# Lecture notes: a nanobody against a GIY-YIG domain

How does a small protein hold a surface that is greasy in the middle and charged around the edge? Tryptophans and other nonpolar side chains reward close, nonpolar packing, while nearby acids and bases reward a partner of opposite charge and penalize one of like charge. The target here is a bacterial GIY-YIG domain-containing protein, from a family best known for its nucleases.

Target sequence: MLMAFYVYIMANRRNGTLYIGSTDDLARRVFEHQSQVRGFTAKYGCTMLVWFERHETRESALIRERRLKEWLRSWKLMLIEESNPDWRDLGSDFLG

Its site combines W71, L72, W75, M78 and L79 with the acids E70, E81 and E82 and the bases R64 and R67. The binder is a nanobody, a single antibody domain that makes most of its contacts through three loops, CDR1 to CDR3. Binder residues are numbered sequentially along the chain shown.

Starting binder: EVQLVESGGGLVQAGGSLRLSCVASGIINPDDLMAWYRQPPGNERDWVATILSSRTLYADSVKGRFTVSRDNAKNTLYLQMNSLEPEDTATYYCWDPEKYIWGQGTLVTVSS

Predicted starting complex, target first:
Amino acid sequence: MLMAFYVYIMANRRNGTLYIGSTDDLARRVFEHQSQVRGFTAKYGCTMLVWFERHETRESALIRERRLKEWLRSWKLMLIEESNPDWRDLGSDFLG
Amino acid sequence: EVQLVESGGGLVQAGGSLRLSCVASGIINPDDLMAWYRQPPGNERDWVATILSSRTLYADSVKGRFTVSRDNAKNTLYLQMNSLEPEDTATYYCWDPEKYIWGQGTLVTVSS
Repeated sequence: MLMAFYVYIMANRRNGTLYIGSTDDLARRVFEHQSQVRGFTAKYGCTMLVWFERHETRESALIRERRLKEWLRSWKLMLIEESNPDWRDLGSDFLG
Repeated sequence: EVQLVESGGGLVQAGGSLRLSCVASGIINPDDLMAWYRQPPGNERDWVATILSSRTLYADSVKGRFTVSRDNAKNTLYLQMNSLEPEDTATYYCWDPEKYIWGQGTLVTVSS
């Protein structure tokens, strides 16, 4: 059984509203964000997975998530654009 | 353990230039986001510049005058400061927000 943890960023559009989280099941969590009718992602439409990072432990993912939430917005944008300059929805890679 | 050590600060007249260095003394991921902050006398630390890979960002107050760069082979972050103004007087710090490590700071004094 493979255990992996992820820190991720959802967005509603290029240079838009960002949601930062962590999970042990990225595909399920992205689907949950896309399916919500209430809450932050429903209010702002943060349904695109624009960045993620794999971690070997839950603790490492949680530390990274906490630190990213403290970053300046401009740094978060910079991080996204380093690997995803076109702000493509990476969630389509998880279609089964 | 990782430490960040700034150097290059000093006294300079308005209009002058200085180059600050920040040397890491341990293992640093060369792709880490790094930043420069400054703390003017009697004030809070203010963000100055950020570098991630080859991408850079600057506070409005220093755009066009300051340049951040990185030499990964030397494990060193630089801040080139040109056209210095008295308002640039501050202690300058390098910051690794991924590892949550500050340097000790280097004082820059710009006289009118």

In the starting model, binder L33 and A35 (CDR1), Y37 and W47 (framework), T50 (CDR2) and W95 and P97 (CDR3) gather around target W75. In CDR2, L52, R55 and L57 reach M78 and its neighbors. No laboratory binding results enter these notes: the structures and the effects alike are computed. Each candidate was built on the parent, the best design so far, and replaced it only if it ranked higher.

1. The candidate carried R55D/Y100R, in CDR2 and CDR3 of the starting design. It is predicted to be very harmful, so the parent stayed. R55 had packed on target M78 and E81 and formed a salt bridge with E81; Y100 had only grazed R67 and E70. The model found no reliable placement for the variant. D55 would bring negative charge to an acidic area, a likely problem, but the pair does not separate the two effects.

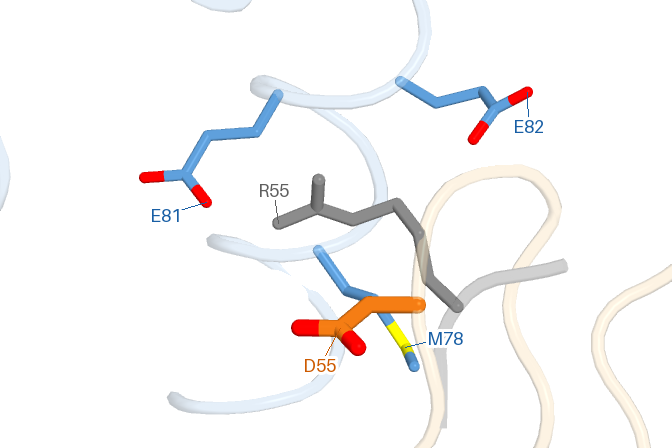
Close-up of R55D, with the old side chain gray, the new one orange and target residues M78, E81 and E82 blue; the variant is laid onto the earlier design's pose. Dashes in these pictures mark polar contacts in a single prediction; the text goes by what most predictions agree on, which may be fewer bonds.

2. Next came L33E/L52S, in CDR1 and CDR2. Computed binding went down sharply, and the parent was kept. L33 had packed on W71 and W75, and L52 on M78 and L79. With both leucines gone, no dependable pose emerged. Each new side chain is more polar than leucine, which probably suits these nonpolar neighbors poorly; how the damage divides between them is unknown.

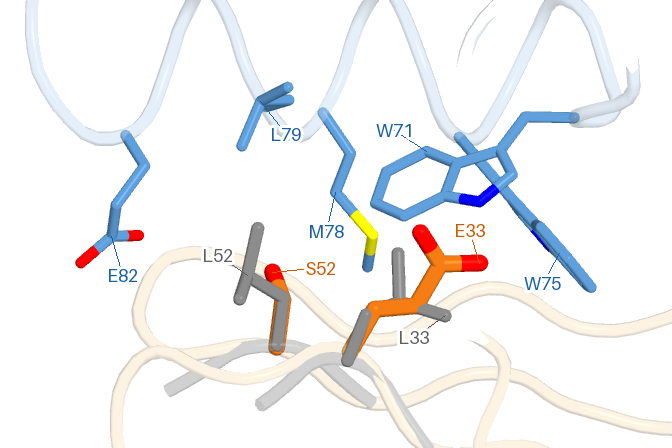
Close-up of L33E and L52S, with target residues W71, W75, M78, L79 and E82; the variant is laid onto the earlier design's pose.

3. L52I/P97L altered CDR2 and CDR3 while keeping both positions nonpolar. The modelled interface deteriorated badly, and the parent remained. L52 had covered M78 and L79, while P97 had rested against W71 and W75. The variant's placement was too uncertain to yield contacts, so they cannot explain the result or show which substitution mattered more.

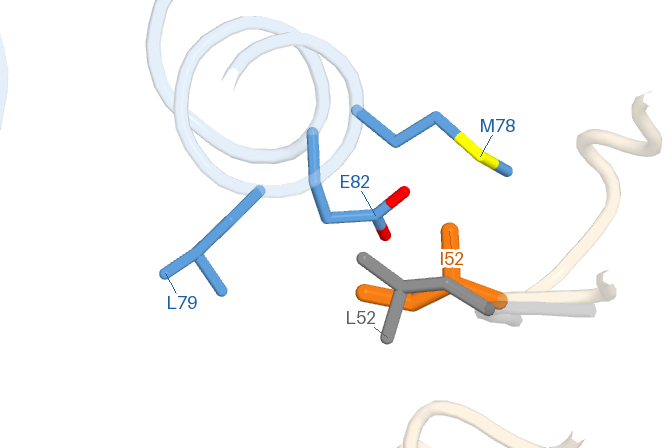
Close-up of L52I, with target residues M78, L79 and E82.

4. L52W was tested alone. It is predicted to diminish binding, a plain loss though not a collapse, and the parent stayed. W52 kept the contacts with M78 and L79 and added W71, yet elsewhere L57 lost its packing on S74. The larger side chain may have disturbed its surroundings; the contact changes alone do not settle the matter.

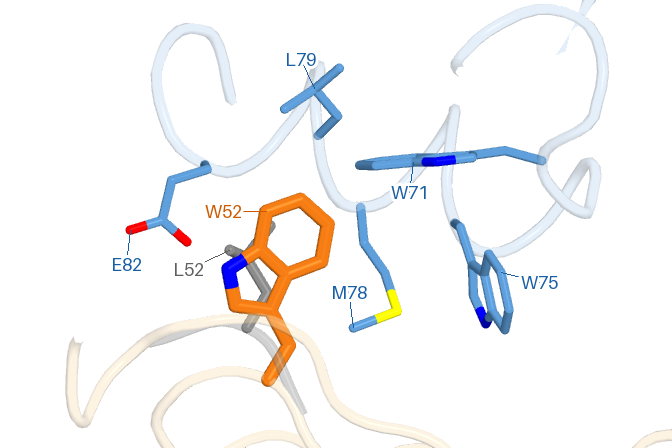
Close-up of L52W, with target residues W71, W75, M78, L79 and E82.

5. L52E was also a single substitution. Computed binding fell steeply, leaving the parent in place. The leucine's packing on M78 and L79 gave way to a model with no trustworthy pose. Here the effect belongs to one residue: a negative charge was placed near target E82, and repulsion is a reasonable inference.

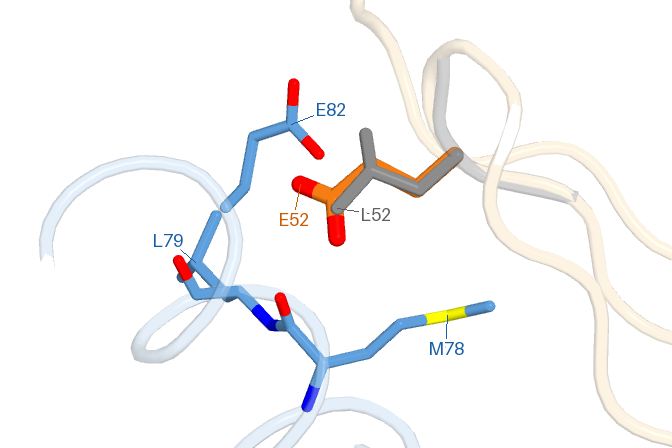
Close-up of L52E, with target residues M78, L79 and E82; the variant is laid onto the earlier design's pose.

6. L52F/S53P changed two neighbors in CDR2. The pair is predicted to be severely harmful, and the parent was retained. L52 had packed on M78 and L79, while S53 had hydrogen-bonded to E82. No firm pose was recovered. Proline's side chain cannot replace serine's hydroxyl, which may have contributed, but the share due to F52 is unresolved.

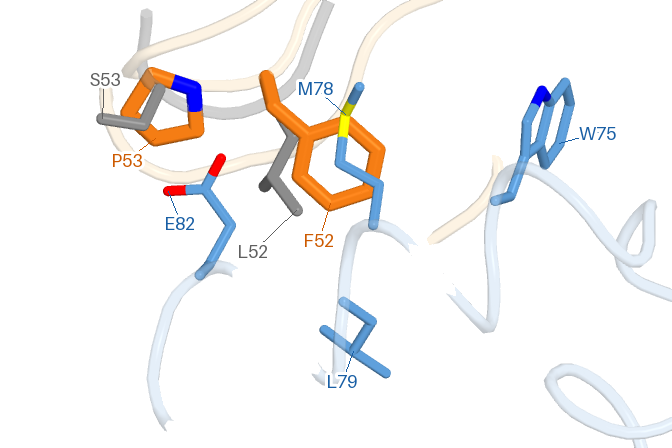
Close-up of L52F and S53P, with target residues W75, M78, L79 and E82.

7. L33T/L52Y again touched CDR1 and CDR2 together. The modelled interface deteriorated greatly, so the parent did not change. The leucines' contacts, with W71 and W75 at position 33 and with M78 and L79 at position 52, could not be traced in any credible new pose. Threonine is smaller and more polar than leucine, and probably a weaker partner for two tryptophans; Y52 may also have contributed.

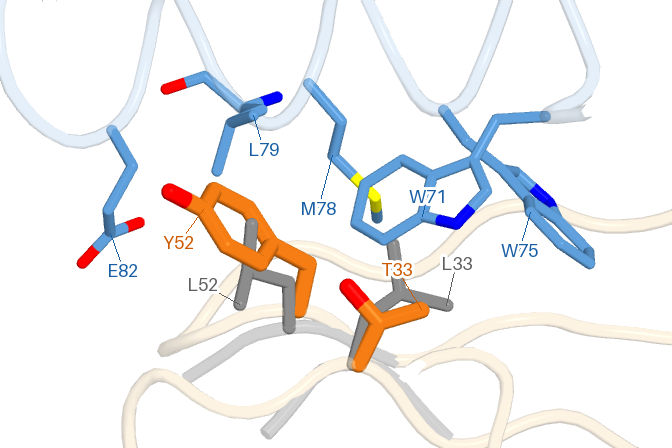
Close-up of L52Y and L33T, with target residues W71, W75, M78, L79 and E82; the variant is laid onto the earlier design's pose.

8. L52R/Y100R put a positive charge in each of CDR2 and CDR3. This pair is predicted to boost binding, and it became the new parent. R52 still packed on M78 and gained a salt bridge with E82, giving up L79 and lying close to the like-charged R64. R100 formed a salt bridge with E70 and packed on R67, another like charge. L57 gained W75, while P97 and E98 lost W71. The two new salt bridges plausibly outweighed these costs, though the pair does not apportion the gain.

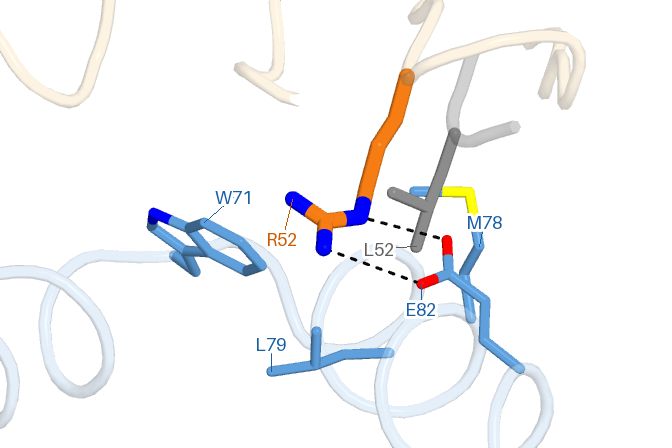
Close-up of L52R, with target residues W71, M78, L79 and E82.

9. On this parent, L33P/R100E was tried. Computed binding dropped drastically, and the parent held. L33 had packed on W71 and W75; R100 had paired with E70. The variant had no pose worth interpreting. E100 would reverse the charge facing E70, a likely source of trouble, but the loss of L33 is an equally open explanation.

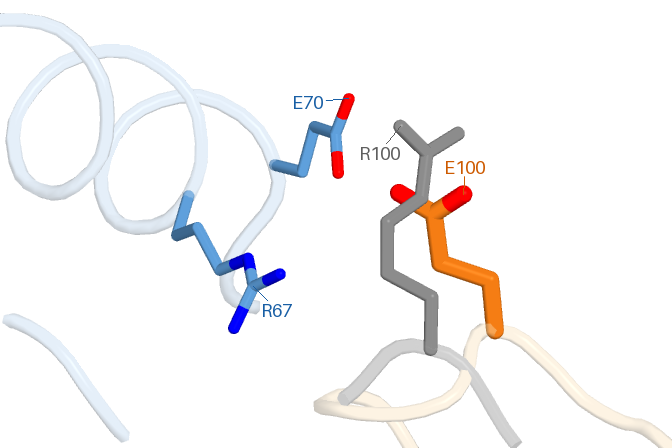
Close-up of R100E, with target residues R67 and E70.

10. K99N was a lone substitution in CDR3. It is predicted to be harmless: the candidate ranked level with the parent, which was kept. Neither K99 nor N99 made a steady contact with the target, so removing the positive charge here probably cost no important interaction.

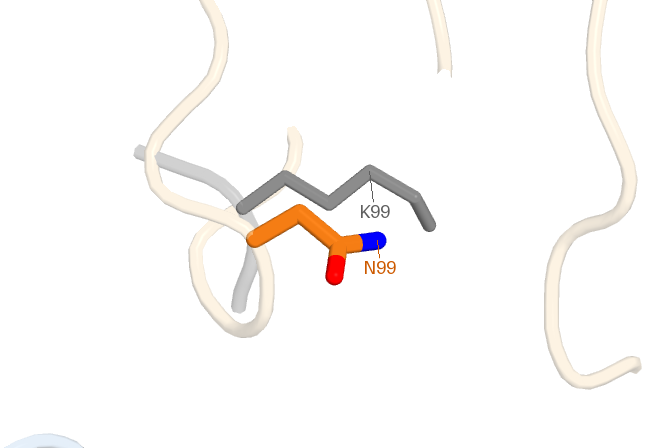
Close-up of K99N, with no target residue close enough to be drawn.

11. I28T/K99N joined a CDR1 substitution to the one just described. The modelled interface improved, and the pair was carried forward as the new parent. Neither position touched the target steadily before or after. Since K99N alone had made no difference, the gain points to I28T, or to the two acting together. The contacts offer no reason for it.

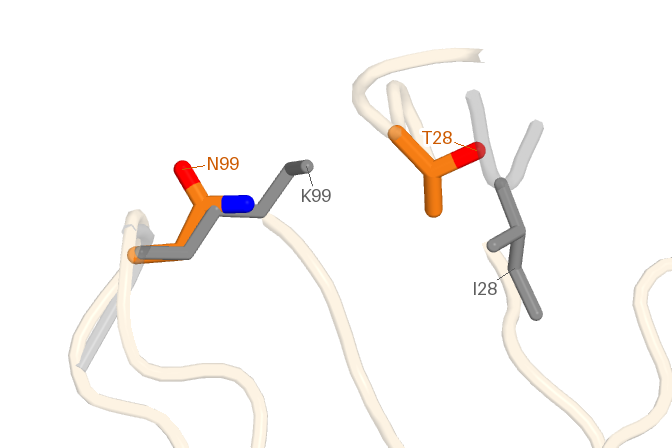
Close-up of I28T and K99N, with no target residue close enough to be drawn; the old binder is laid onto the new pose.

12. R55N/R100Y removed a positive charge from each of CDR2 and CDR3. It is predicted to be harmful, by a plain margin, and the parent stayed. R55 had packed on M78 and E82, but N55 kept only M78. Y100 still packed on R67 but lost the salt bridge with E70. Losing that charge pairing is a likely cause, with the shorter N55 possibly adding to it.

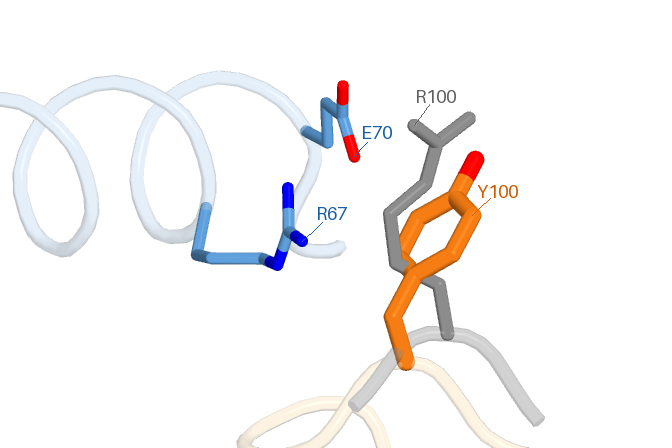
Close-up of R100Y, with target residues R67 and E70.

13. L33R/L57P changed CDR1 and CDR2. Computed binding went down by a large margin, and the parent was retained. L33 had packed on W71 and W75, and L57 on S74, W75 and M78. No secure pose remained. Both substitutions removed a leucine from nonpolar surroundings, a plausible reason, but neither can be blamed separately.

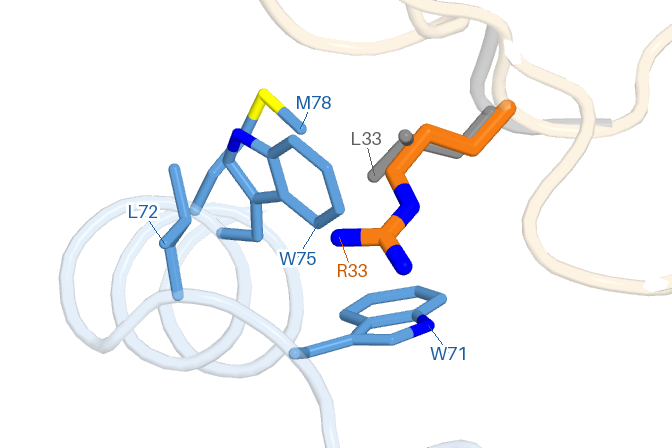
Close-up of L33R, with target residues W71, L72, W75 and M78; the variant is laid onto the earlier design's pose.

14. L33R/R100K paired the same CDR1 substitution with a different partner in CDR3. It too is predicted to diminish binding severely, so the parent remained. The model again gave no usable placement. K100 preserves the positive charge that had faced E70, so suspicion leans toward R33 beside the tryptophans, without proof from an isolated test.

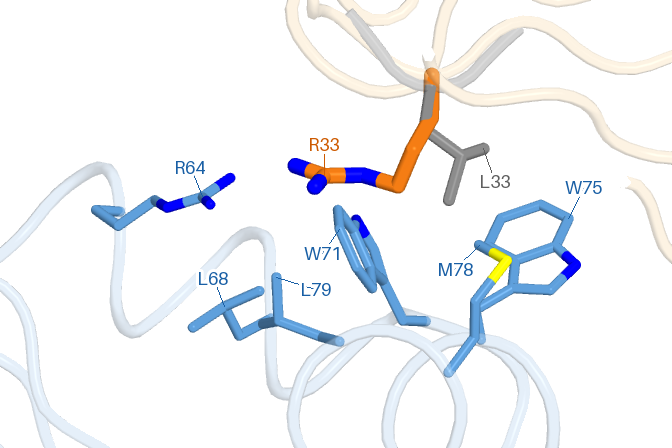
Close-up of L33R, with target residues R64, L68, W71, W75, M78 and L79; the variant is laid onto the earlier design's pose.

15. P30F stood alone in CDR1. It is predicted to be helpful, and it became the new parent. Neither P30 nor F30 made steady contact with the target, but nearby D32 gained a salt bridge with R64. The benefit may therefore be indirect, through that pairing of opposite charges; how F30 would bring it about is not evident.

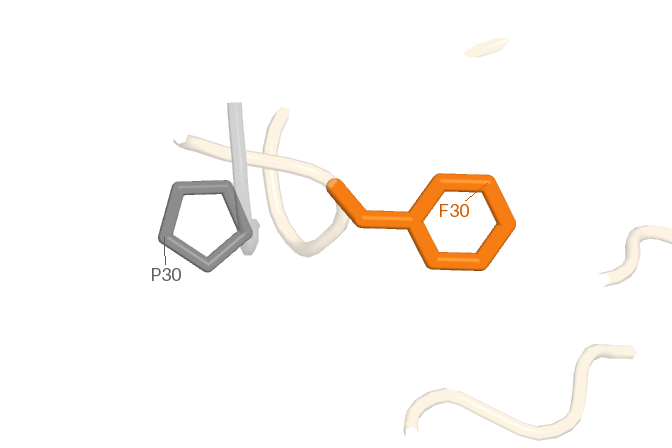
Close-up of P30F, with no target residue close enough to be drawn.

16. D32N/R52K altered CDR1 and CDR2. The modelled interface deteriorated markedly, and the parent was kept. N32 lost the salt bridge with R64. K52 kept its salt bridge with E82 and its packing on M78, but left L79. S53 gained a hydrogen bond to E82 and R55 a salt bridge with E81, while W47 and L57 let go of W75 and R55 of E82. Neutralizing D32 probably hurt, yet the wider shift prevents a clean assignment.

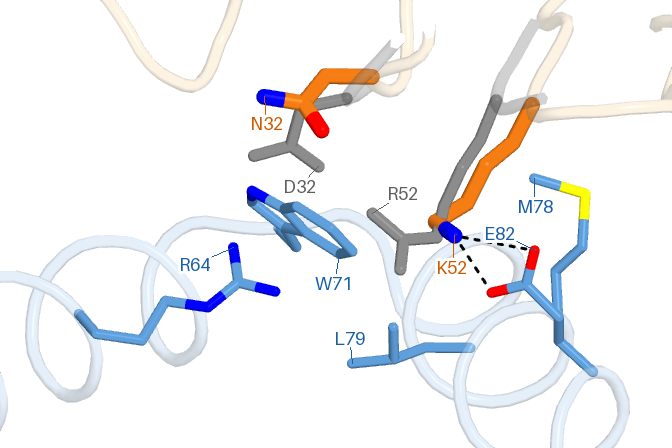
Close-up of R52K and D32N, with target residues R64, W71, M78, L79 and E82.

17. L57F/R100G affected CDR2 and CDR3. Computed binding plunged, and the parent was not replaced. L57 had packed on S74, W75 and M78; R100 had packed on R67 and paired with E70. No convincing pose was found. Glycine has no side chain to replace arginine's charge, a likely loss, while the part played by the bulkier F57 stays unknown.

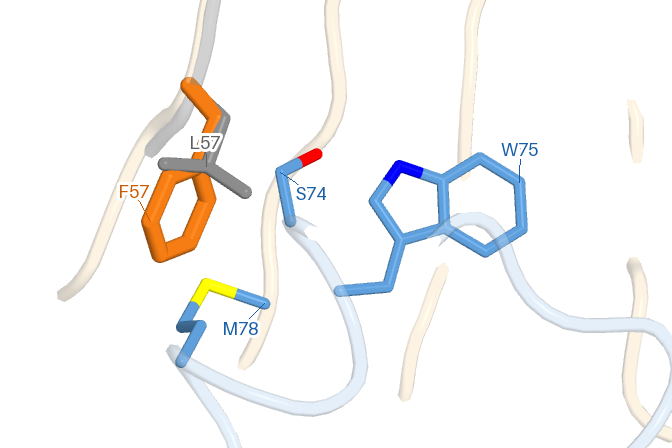
Close-up of L57F, with target residues S74, W75 and M78; the variant is laid onto the earlier design's pose.

The best design was therefore the P30F candidate, which also carries L52R, Y100R, I28T and K99N. It is predicted to bind far better than the starting design, and its modelled pose is confident.

Final binder: EVQLVESGGGLVQAGGSLRLSCVASGITNFDDLMAWYRQPPGNERDWVATIRSSRTLYADSVKGRFTVSRDNAKNTLYLQMNSLEPEDTATYYCWDPENRIWGQGTLVTVSS

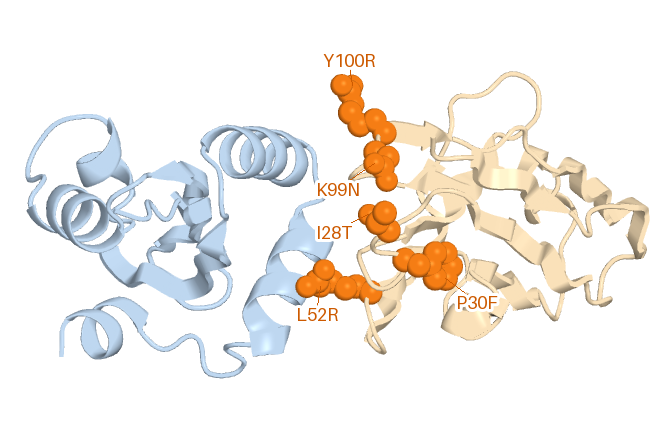
The whole final complex, with the target pale blue, the binder pale orange and the side chains that differ from the start shown as orange spheres.

What does this target want from a binder? The predictions favor a nonpolar center around W75, built from L33, A35, Y37, W47, L57 and P97, with T50 adding a hydrogen bond. L33 is best left as leucine: E, T, P and R all accompanied large predicted losses, though always alongside another substitution. L57 also looks worth keeping, since P and F fared badly in pairs. A35, Y37, W47 and T50 were never varied, so their importance is inferred from contacts alone.

Around that center, the predictions favor charges matched to their neighbors. Arginine at 52 and at 100 can meet E82 and E70, and D32 can meet R64. E98 also forms a salt bridge with R64 in the final model, besides its backbone hydrogen bond to R67. At position 52, glutamate alone was very harmful and tryptophan alone plainly harmful; lysine failed only in company with D32N, so it is not excluded. At position 55, arginine seems preferable to aspartate or asparagine, again from paired tests.

The main things to avoid are acids facing E70, E81 or E82, and polar or charged replacements for L33 beside the tryptophans. Finally, positions 28 and 30 show that residues without steady target contacts can still matter to the prediction, even when the contacts do not fully say why.